A minibinder against centromere protein S, one mutation at a time

The target is centromere protein S from Galdieria, possibly a single domain of it: MADPPSQETDHLIEAFRYTVAKLFFQQAQKDNLQVDNKAIFVLSELLLGYIEILTTDLEAFCRHGKRTTITADDVLLCCRRNESLKEKMERFLRTVNPPPPPHSFSGKKGKNNCKSV

The starting design is a 94-residue minibinder: PKIVLSFSVEEVQAVVERVRRSKDPNESVELIVEFLQELSKGNNPPEKRSVKAIFVRVLDALLELIVRRLSKKHGKLLRQLIYDLLENVDGDRE

Every structure, contact and binding effect described here is computed, and none has been measured.

The first mutant carries p.Leu59Met and p.Leu70Tyr, both in the binder's helix 3, and is compared with the starting design, which is the first incumbent. Together the mutations are predicted to be damaging, by a plain margin. Met59 keeps Leu59's packing against the target's Leu47 and Tyr50. Residue 70 changes more: Leu70 packs against the target's Ile70 and Thr71, while Tyr70 has only a slight contact with Ile70. Binder Arg57 also loses its hydrogen bond to the target's Gln27. The larger, more polar tyrosine probably suits this spot less well than leucine, though the pair was not separated. The starting design remains the incumbent.

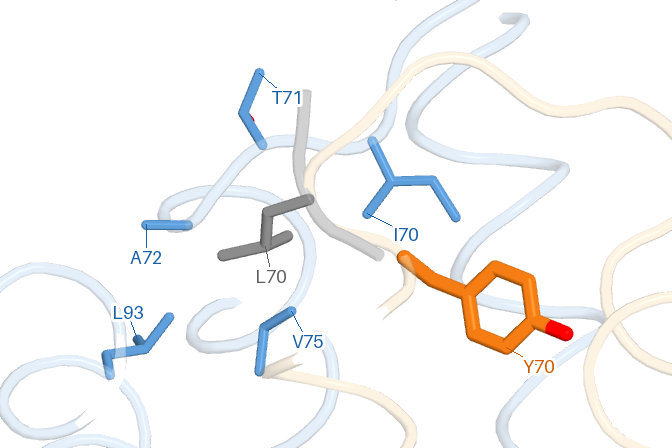
Close-up of p.Leu70Tyr, with the old side chain in gray, the new one in orange and the target's Ile70, Thr71, Ala72, Val75 and Leu93 in blue. Dashes in these pictures mark polar contacts in a single prediction; the text follows the consensus of the predictions, so the two can differ.

The next mutant combines p.Phe35Met in helix 2 with p.Leu81Phe in helix 4. Its predicted affinity is far lower than the incumbent's. Phe35 packs on the target's Leu46, and Leu81 makes only light contact with the target's Ile51. With both mutations in place, the model no longer settles on a trustworthy placement, so there are no new contacts to read. One possibility is that flexible methionine is a poor stand-in for the flat aromatic ring at 35, but p.Leu81Phe could equally be at fault. Neither mutation is kept.

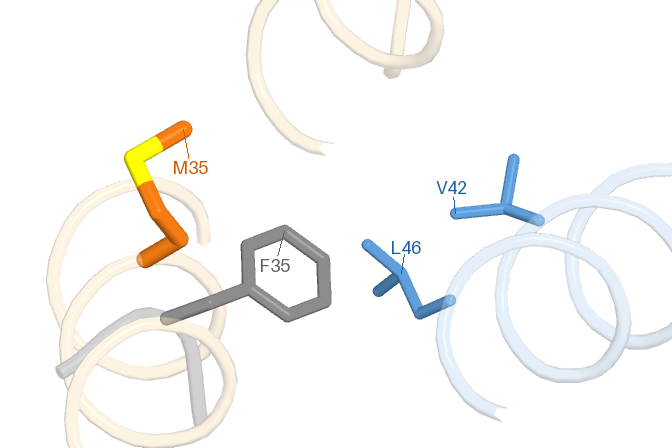
Close-up of p.Phe35Met, with the target's Val42 and Leu46.

A single mutation follows, p.Phe55Tyr, in the middle of helix 3. It is inferior by the score, and by a wide margin. In the incumbent, Phe55 sits among the target's Phe24, Leu43, Leu46 and Leu47, an entirely hydrophobic set of neighbors. Tyrosine differs from phenylalanine by one hydroxyl group, yet the predicted complex loses its confident arrangement. The likely reason is that the added polar group is unwelcome among these greasy side chains. Phe55 stays.

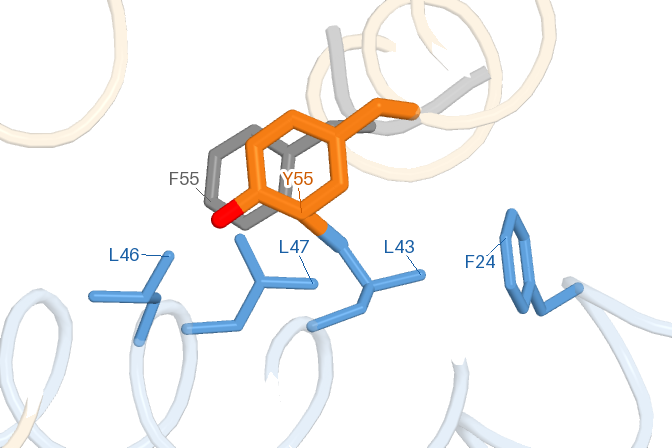
Close-up of p.Phe55Tyr, with the target's Phe24, Leu43, Leu46 and Leu47.

Further along helix 3, the next mutant carries only p.Val67Ile. This mutation is predicted to be advantageous, and the mutant becomes the incumbent, so Ile67 is carried forward. Val67 packs on the target's Phe92, Leu93 and Val96; Ile67 keeps Phe92 and reaches Val75 and Met89 instead of the other two. Nearby, binder Asp60 gains packing on Met89, while Leu59 exchanges Leu47 for Leu85. Arg57 loses a hydrogen bond to Gln27, so not every change is a gain. Isoleucine's extra carbon plausibly fills this hydrophobic patch better.

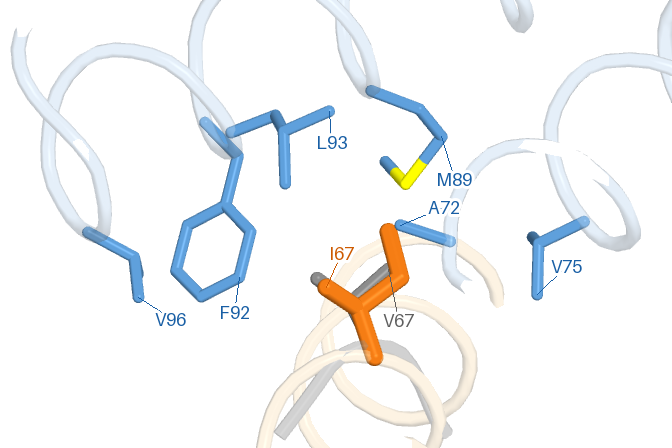
Close-up of p.Val67Ile, with the target's Ala72, Val75, Met89, Phe92, Leu93 and Val96.

On the Ile67 background, the next mutant adds p.Phe7Ile, in the loop before helix 1, and p.Asn26Asp, near the start of helix 2. The pair is predicted to be strongly damaging. Phe7 packs on the target's Lys38 and Val42; Ile7 keeps only a backbone hydrogen bond to Lys38. Asp26, by contrast, looks well connected, with hydrogen bonds to the backbone of the target's Arg80 and Arg81 and another to Asn82. Elsewhere, binder Arg79 loses its salt bridge with the target's Glu8. The loss of the large aromatic side chain at 7 may weigh most, but the two mutations were not tested apart. Both are dropped.

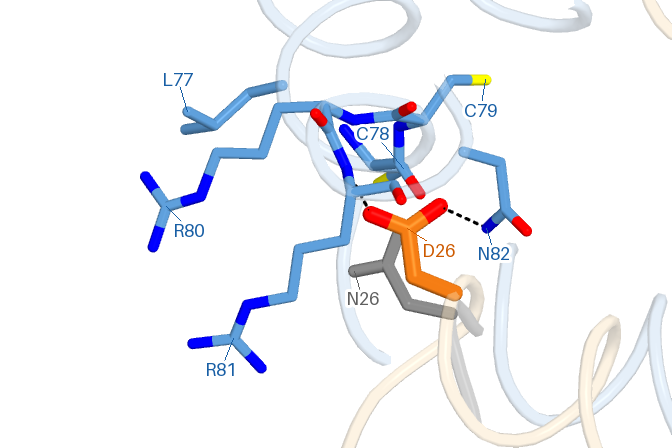
Close-up of p.Asn26Asp, with the target's Leu77, Cys78, Cys79, Arg80, Arg81 and Asn82.

Next come p.Pro25Trp, at the start of helix 2, and p.Leu78Tyr, at the start of helix 4. Predicted affinity is much lower than the incumbent's. Pro25 is a compact residue touching the target's Tyr50, Ile53, Leu54, Asp57 and Cys78, whereas Leu78 has only glancing contacts, with Ile13, Ile51, Glu52 and Thr55. The double mutant has no reliable predicted placement. Tryptophan is far bulkier than proline and may not fit in such close quarters, although p.Leu78Tyr might also contribute. The incumbent is unchanged.

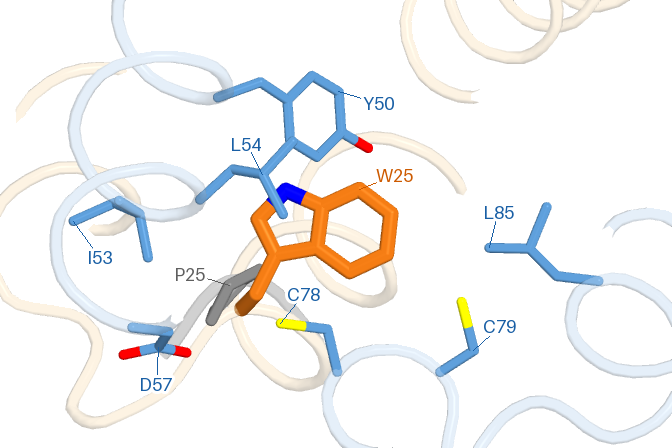
Close-up of p.Pro25Trp, with the target's Tyr50, Ile53, Leu54, Asp57, Cys78, Cys79 and Leu85.

Position 78 is then changed alone, with p.Leu78Phe. The mutation is predicted to be tolerated: the mutant scores about level with the incumbent, which keeps its place. Phe78 packs more firmly than Leu78 did, against the target's Leu48 and Ile51. Arg57 gains hydrogen bonds to Gln27, while binder His74 loses its packing on Thr68. Position 78 apparently accepts an aromatic ring, but the added contacts bring no clear predicted benefit. Leu78 stays.

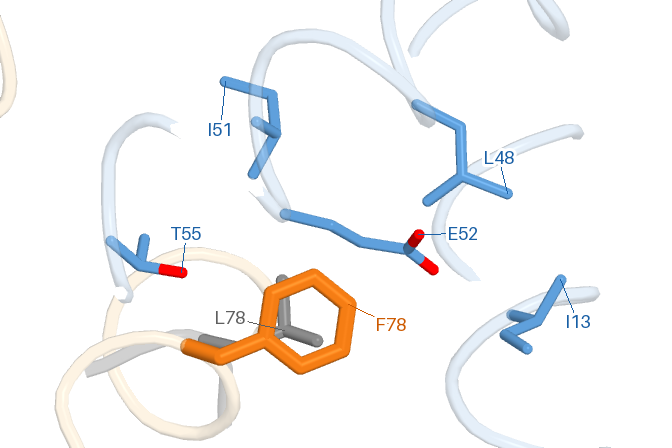
Close-up of p.Leu78Phe, with the target's Ile13, Leu48, Ile51, Glu52 and Thr55.

The following mutant pairs p.Glu30Phe in helix 2 with p.Ile82Val in helix 4. It is far inferior by the score. Glu30 lies at the edge of the interface, lightly touching the target's Arg81, while Ile82 packs on the target's Leu12 and Phe16. No dependable arrangement is predicted for the mutant. Exchanging an acidic side chain near an arginine for a hydrophobic one may be part of the problem, as may the smaller valine, and this result cannot divide the blame. Both original residues are retained.

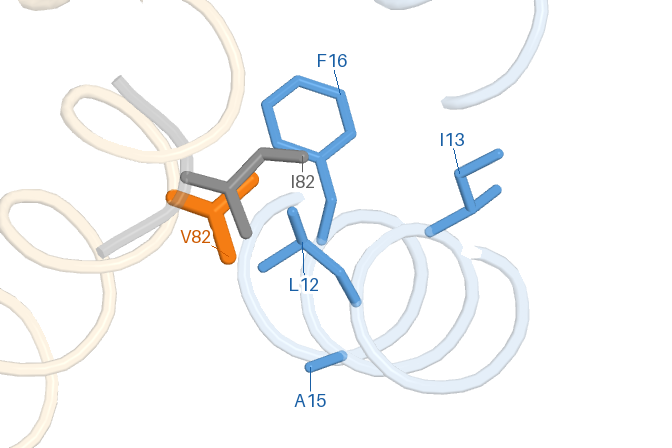
Close-up of p.Ile82Val, with the target's Leu12, Ile13, Ala15 and Phe16.

In helix 2, p.Ser28Trp is tried by itself. This mutation is predicted to be severely damaging. Ser28 is a small residue resting against the target's Tyr50, and with tryptophan in its place the model finds no convincing placement for the binder. Since nothing else changes, the loss belongs to this mutation. The simplest inference is size: there is probably too little room here for a large double ring. Ser28 remains.

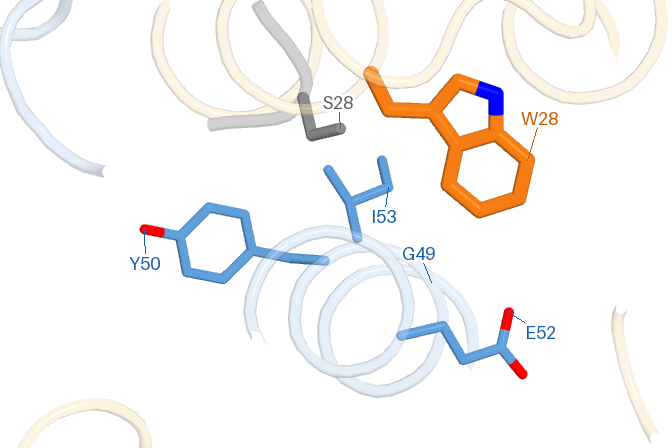
Close-up of p.Ser28Trp, with the target's Gly49, Tyr50, Glu52 and Ile53.

One helical turn further on is the site of p.Ile32Val, also tested alone. Predicted affinity is far lower, a striking result for the removal of a single carbon. Ile32 packs on the target's Leu46; the valine mutant has no confidently predicted complex. The shorter side chain may leave this hydrophobic contact underfilled, but one contact seems a thin explanation for so large a drop. Ile32 is kept.

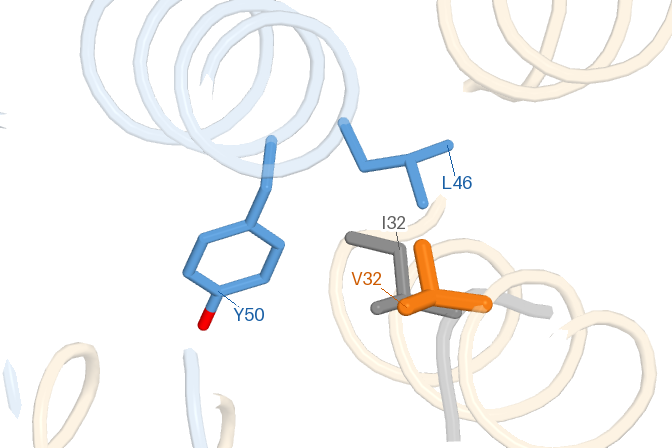
Close-up of p.Ile32Val, with the target's Leu46 and Tyr50.

The next mutant joins p.Pro1Ala, at the very start of the chain, to p.Glu30Leu in helix 2. Again the pair is predicted to be strongly damaging. Ala1 actually gains a backbone-to-backbone hydrogen bond with the target's Gln34, where Pro1 only brushed Asn32, Leu33 and Gln34. Leu30 has no lasting contact with the target, and binder Ser28 and Leu59 lose their packing on Tyr50 and Leu85. These modest shifts do not account for the size of the fall, and the two mutations remain entangled. Neither is adopted.

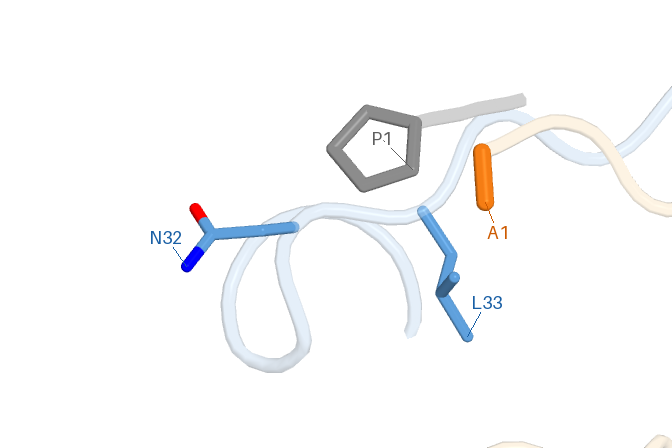
Close-up of p.Pro1Ala, with the target's Asn32 and Leu33.

Two neighbors at the start of helix 2 now change together: p.Pro25Lys and p.Asn26Lys. The mutant is far inferior by the score. Pro25 has the largely hydrophobic surroundings described earlier, and Asn26 uses its side chain to hydrogen bond to the backbone of the target's Cys78 and Arg81. The model offers no confident complex for the double lysine mutant. Placing two positive charges close to the target's Arg81 is likely to cause repulsion, though the shares of the two lysines are unknown. Pro25 and Asn26 stay.

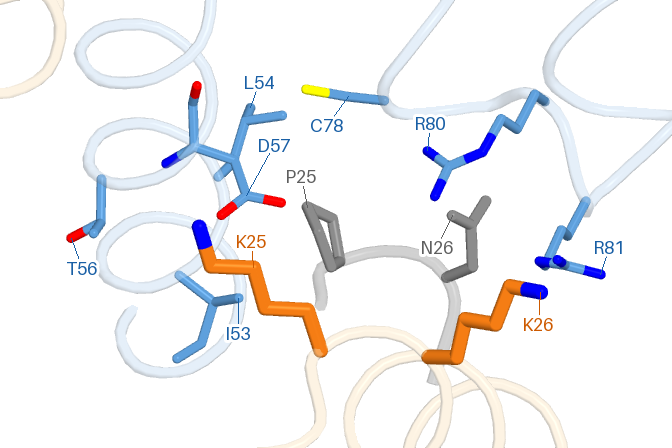
Close-up of p.Pro25Lys and p.Asn26Lys, laid onto the earlier design's pose, with the target's Ile53, Leu54, Thr56, Asp57, Cys78, Arg80 and Arg81.

The next mutant carries p.Ile67Asp in helix 3 and p.Leu77Tyr in the loop before helix 4. The combination is predicted to be highly damaging. Ile67 packs on the target's Val75, Met89 and Phe92. Leu77 packs on Thr55, Leu58, Glu59 and Ile70, and its backbone hydrogen bonds to Glu59. The mutant's predicted placement is not reliable. A negative charge set among hydrophobic side chains is a plausible cause, but p.Leu77Tyr cannot be cleared. Ile67 and Leu77 are retained.

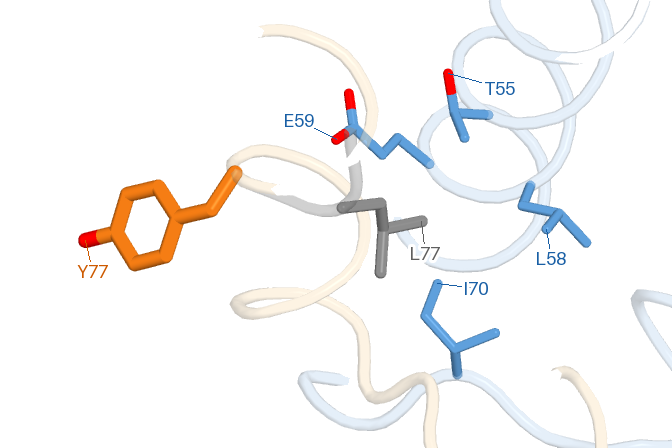
Close-up of p.Leu77Tyr, laid onto the earlier design's pose, with the target's Thr55, Leu58, Glu59 and Ile70.

Then come p.Ile3Thr in the first loop and p.Leu36Phe in helix 2. Predicted affinity is much lower than the incumbent's. Thr3 still packs on the target's Leu33 and gains a backbone-to-backbone hydrogen bond with Gln34. Phe36 fares differently: Leu36 packs on the target's Leu43 and Leu46, and the larger ring has no steady contact with the target. The misfit at 36 is therefore the more likely cause, without being proven. Several small gains elsewhere, including Arg57's hydrogen bond to Gln27, do not offset the loss. Both mutations are discarded.

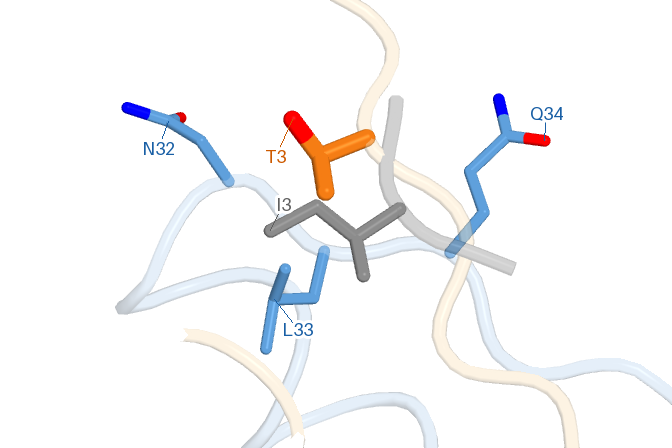
Close-up of p.Ile3Thr, with the target's Asn32, Leu33 and Gln34.

In helix 1, p.Arg20Tyr is tested alone. It is predicted to be strongly damaging, even though Tyr20 packs on the target's Gly49 and Glu52 and hydrogen bonds to Glu52. In the incumbent, Arg20's one recorded contact is an unfavorable closeness to the target's Arg17, so the local contacts alone would suggest an improvement. Losing a positive charge near the target's acidic Glu45 and Glu52 may matter, but much of the drop stays unexplained. Arg20 remains.

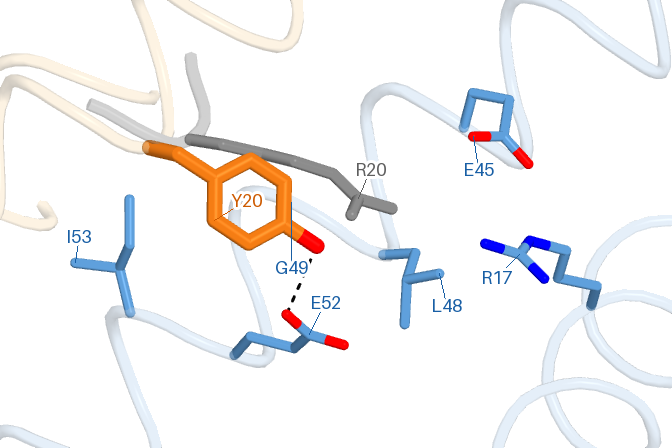
Close-up of p.Arg20Tyr, with the target's Arg17, Glu45, Leu48, Gly49, Glu52 and Ile53.

Helix 4 receives two mutations at once, p.Ile82Leu and p.Leu86Ile. The mutant is superior by the score and becomes the incumbent, so Leu82 and Ile86 join Ile67. Leu82 keeps the packing on the target's Leu12 and Phe16. Ile86 gives up Thr19 and packs on Ala15 and Phe16 instead. The new shapes probably suit this hydrophobic groove slightly better, but the benefit belongs to the pair, as neither mutation was tried alone.

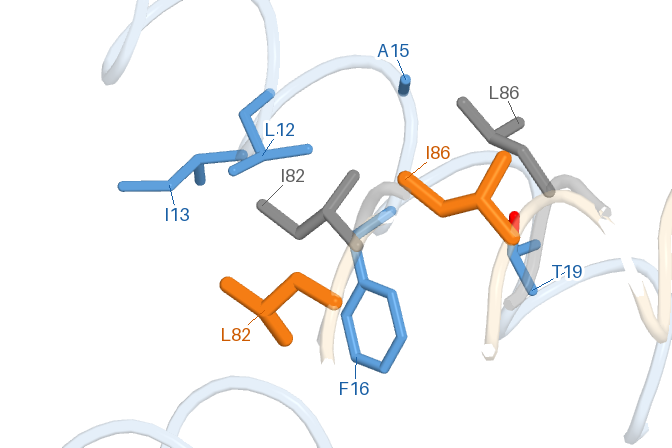
Close-up of p.Ile82Leu and p.Leu86Ile, with the target's Leu12, Ile13, Ala15, Phe16 and Thr19.

On this new background, the next mutant carries p.Val16Ile in helix 1 and p.His74Lys in the loop before helix 4. The two are predicted to be tolerated, with a score about equal to the incumbent's. Val16 lightly touches the target's Glu45 and Leu46, and Ile16 packs on Glu45. Neither His74 nor Lys74 has a steady contact with the target. Arg57 gains hydrogen bonds to Gln27, but other binder residues lose packing, among them Leu36 on Leu46, which may be why nothing is gained overall. The incumbent stands.

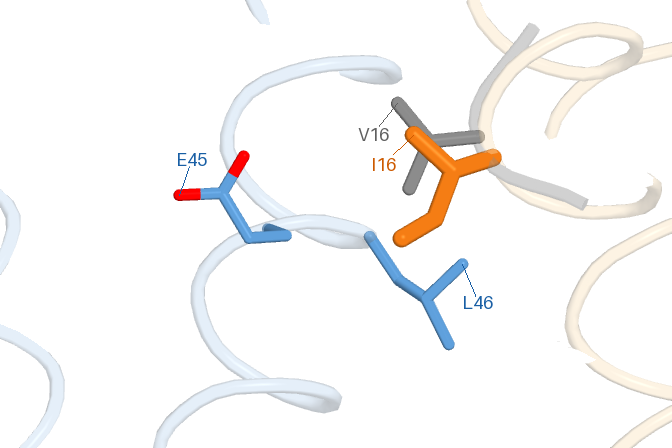
Close-up of p.Val16Ile, with the target's Glu45 and Leu46.

The best design overall is therefore the starting design plus p.Val67Ile, p.Ile82Leu and p.Leu86Ile, and it is predicted to be far superior to the start: PKIVLSFSVEEVQAVVERVRRSKDPNESVELIVEFLQELSKGNNPPEKRSVKAIFVRVLDALLELIIRRLSKKHGKLLRQLLYDLIENVDGDRE

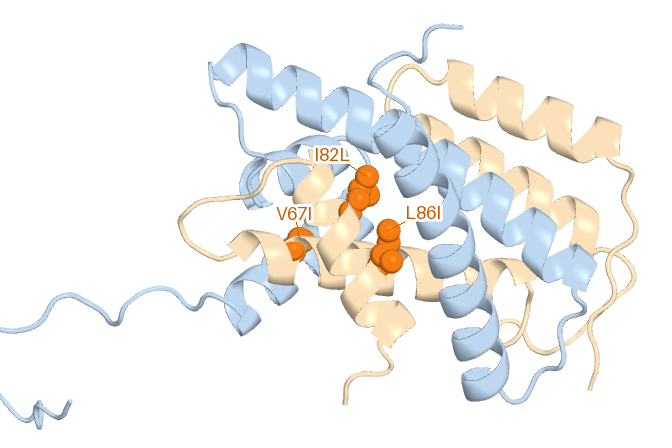
The whole final complex, with the target in pale blue, the binder in pale orange and the side chains that differ from the start shown as orange spheres.

What the predictions favor is a binder that presents well-fitted hydrophobic side chains to this largely helical target. Helix 3 is central. Position 55 calls for phenylalanine without a hydroxyl, among the target's Phe24, Leu43, Leu46 and Leu47, and position 67 favors isoleucine over valine, against Val75, Met89 and Phe92. In helix 4, leucine at 82 and isoleucine at 86 are favored as a pair, facing Leu12, Ala15 and Phe16. In helix 2, isoleucine is preferred to valine at 32, and a small residue such as serine to tryptophan at 28; proline at 25, phenylalanine at 35 and leucine at 36 also look worth keeping, though their replacements were tested only in company.

Charge has its place at the rim. Arginine is favored over tyrosine at 20, and in the final model it forms a salt bridge with the target's Glu52. Arg57 and Asp60 likewise pair with Asp31 and Lys88, although neither was varied. Position 78 accepts leucine or phenylalanine, and the joint change at 16 and 74 makes little difference.

The predictions advise against bulk at tight sites and polar groups in hydrophobic pockets. Added positive charge near Arg81 and acid at position 67 also look unwise, with the caution that both were tested only in double mutants. New contacts are not enough by themselves: Tyr20 gains some and is still predicted to bind far worse.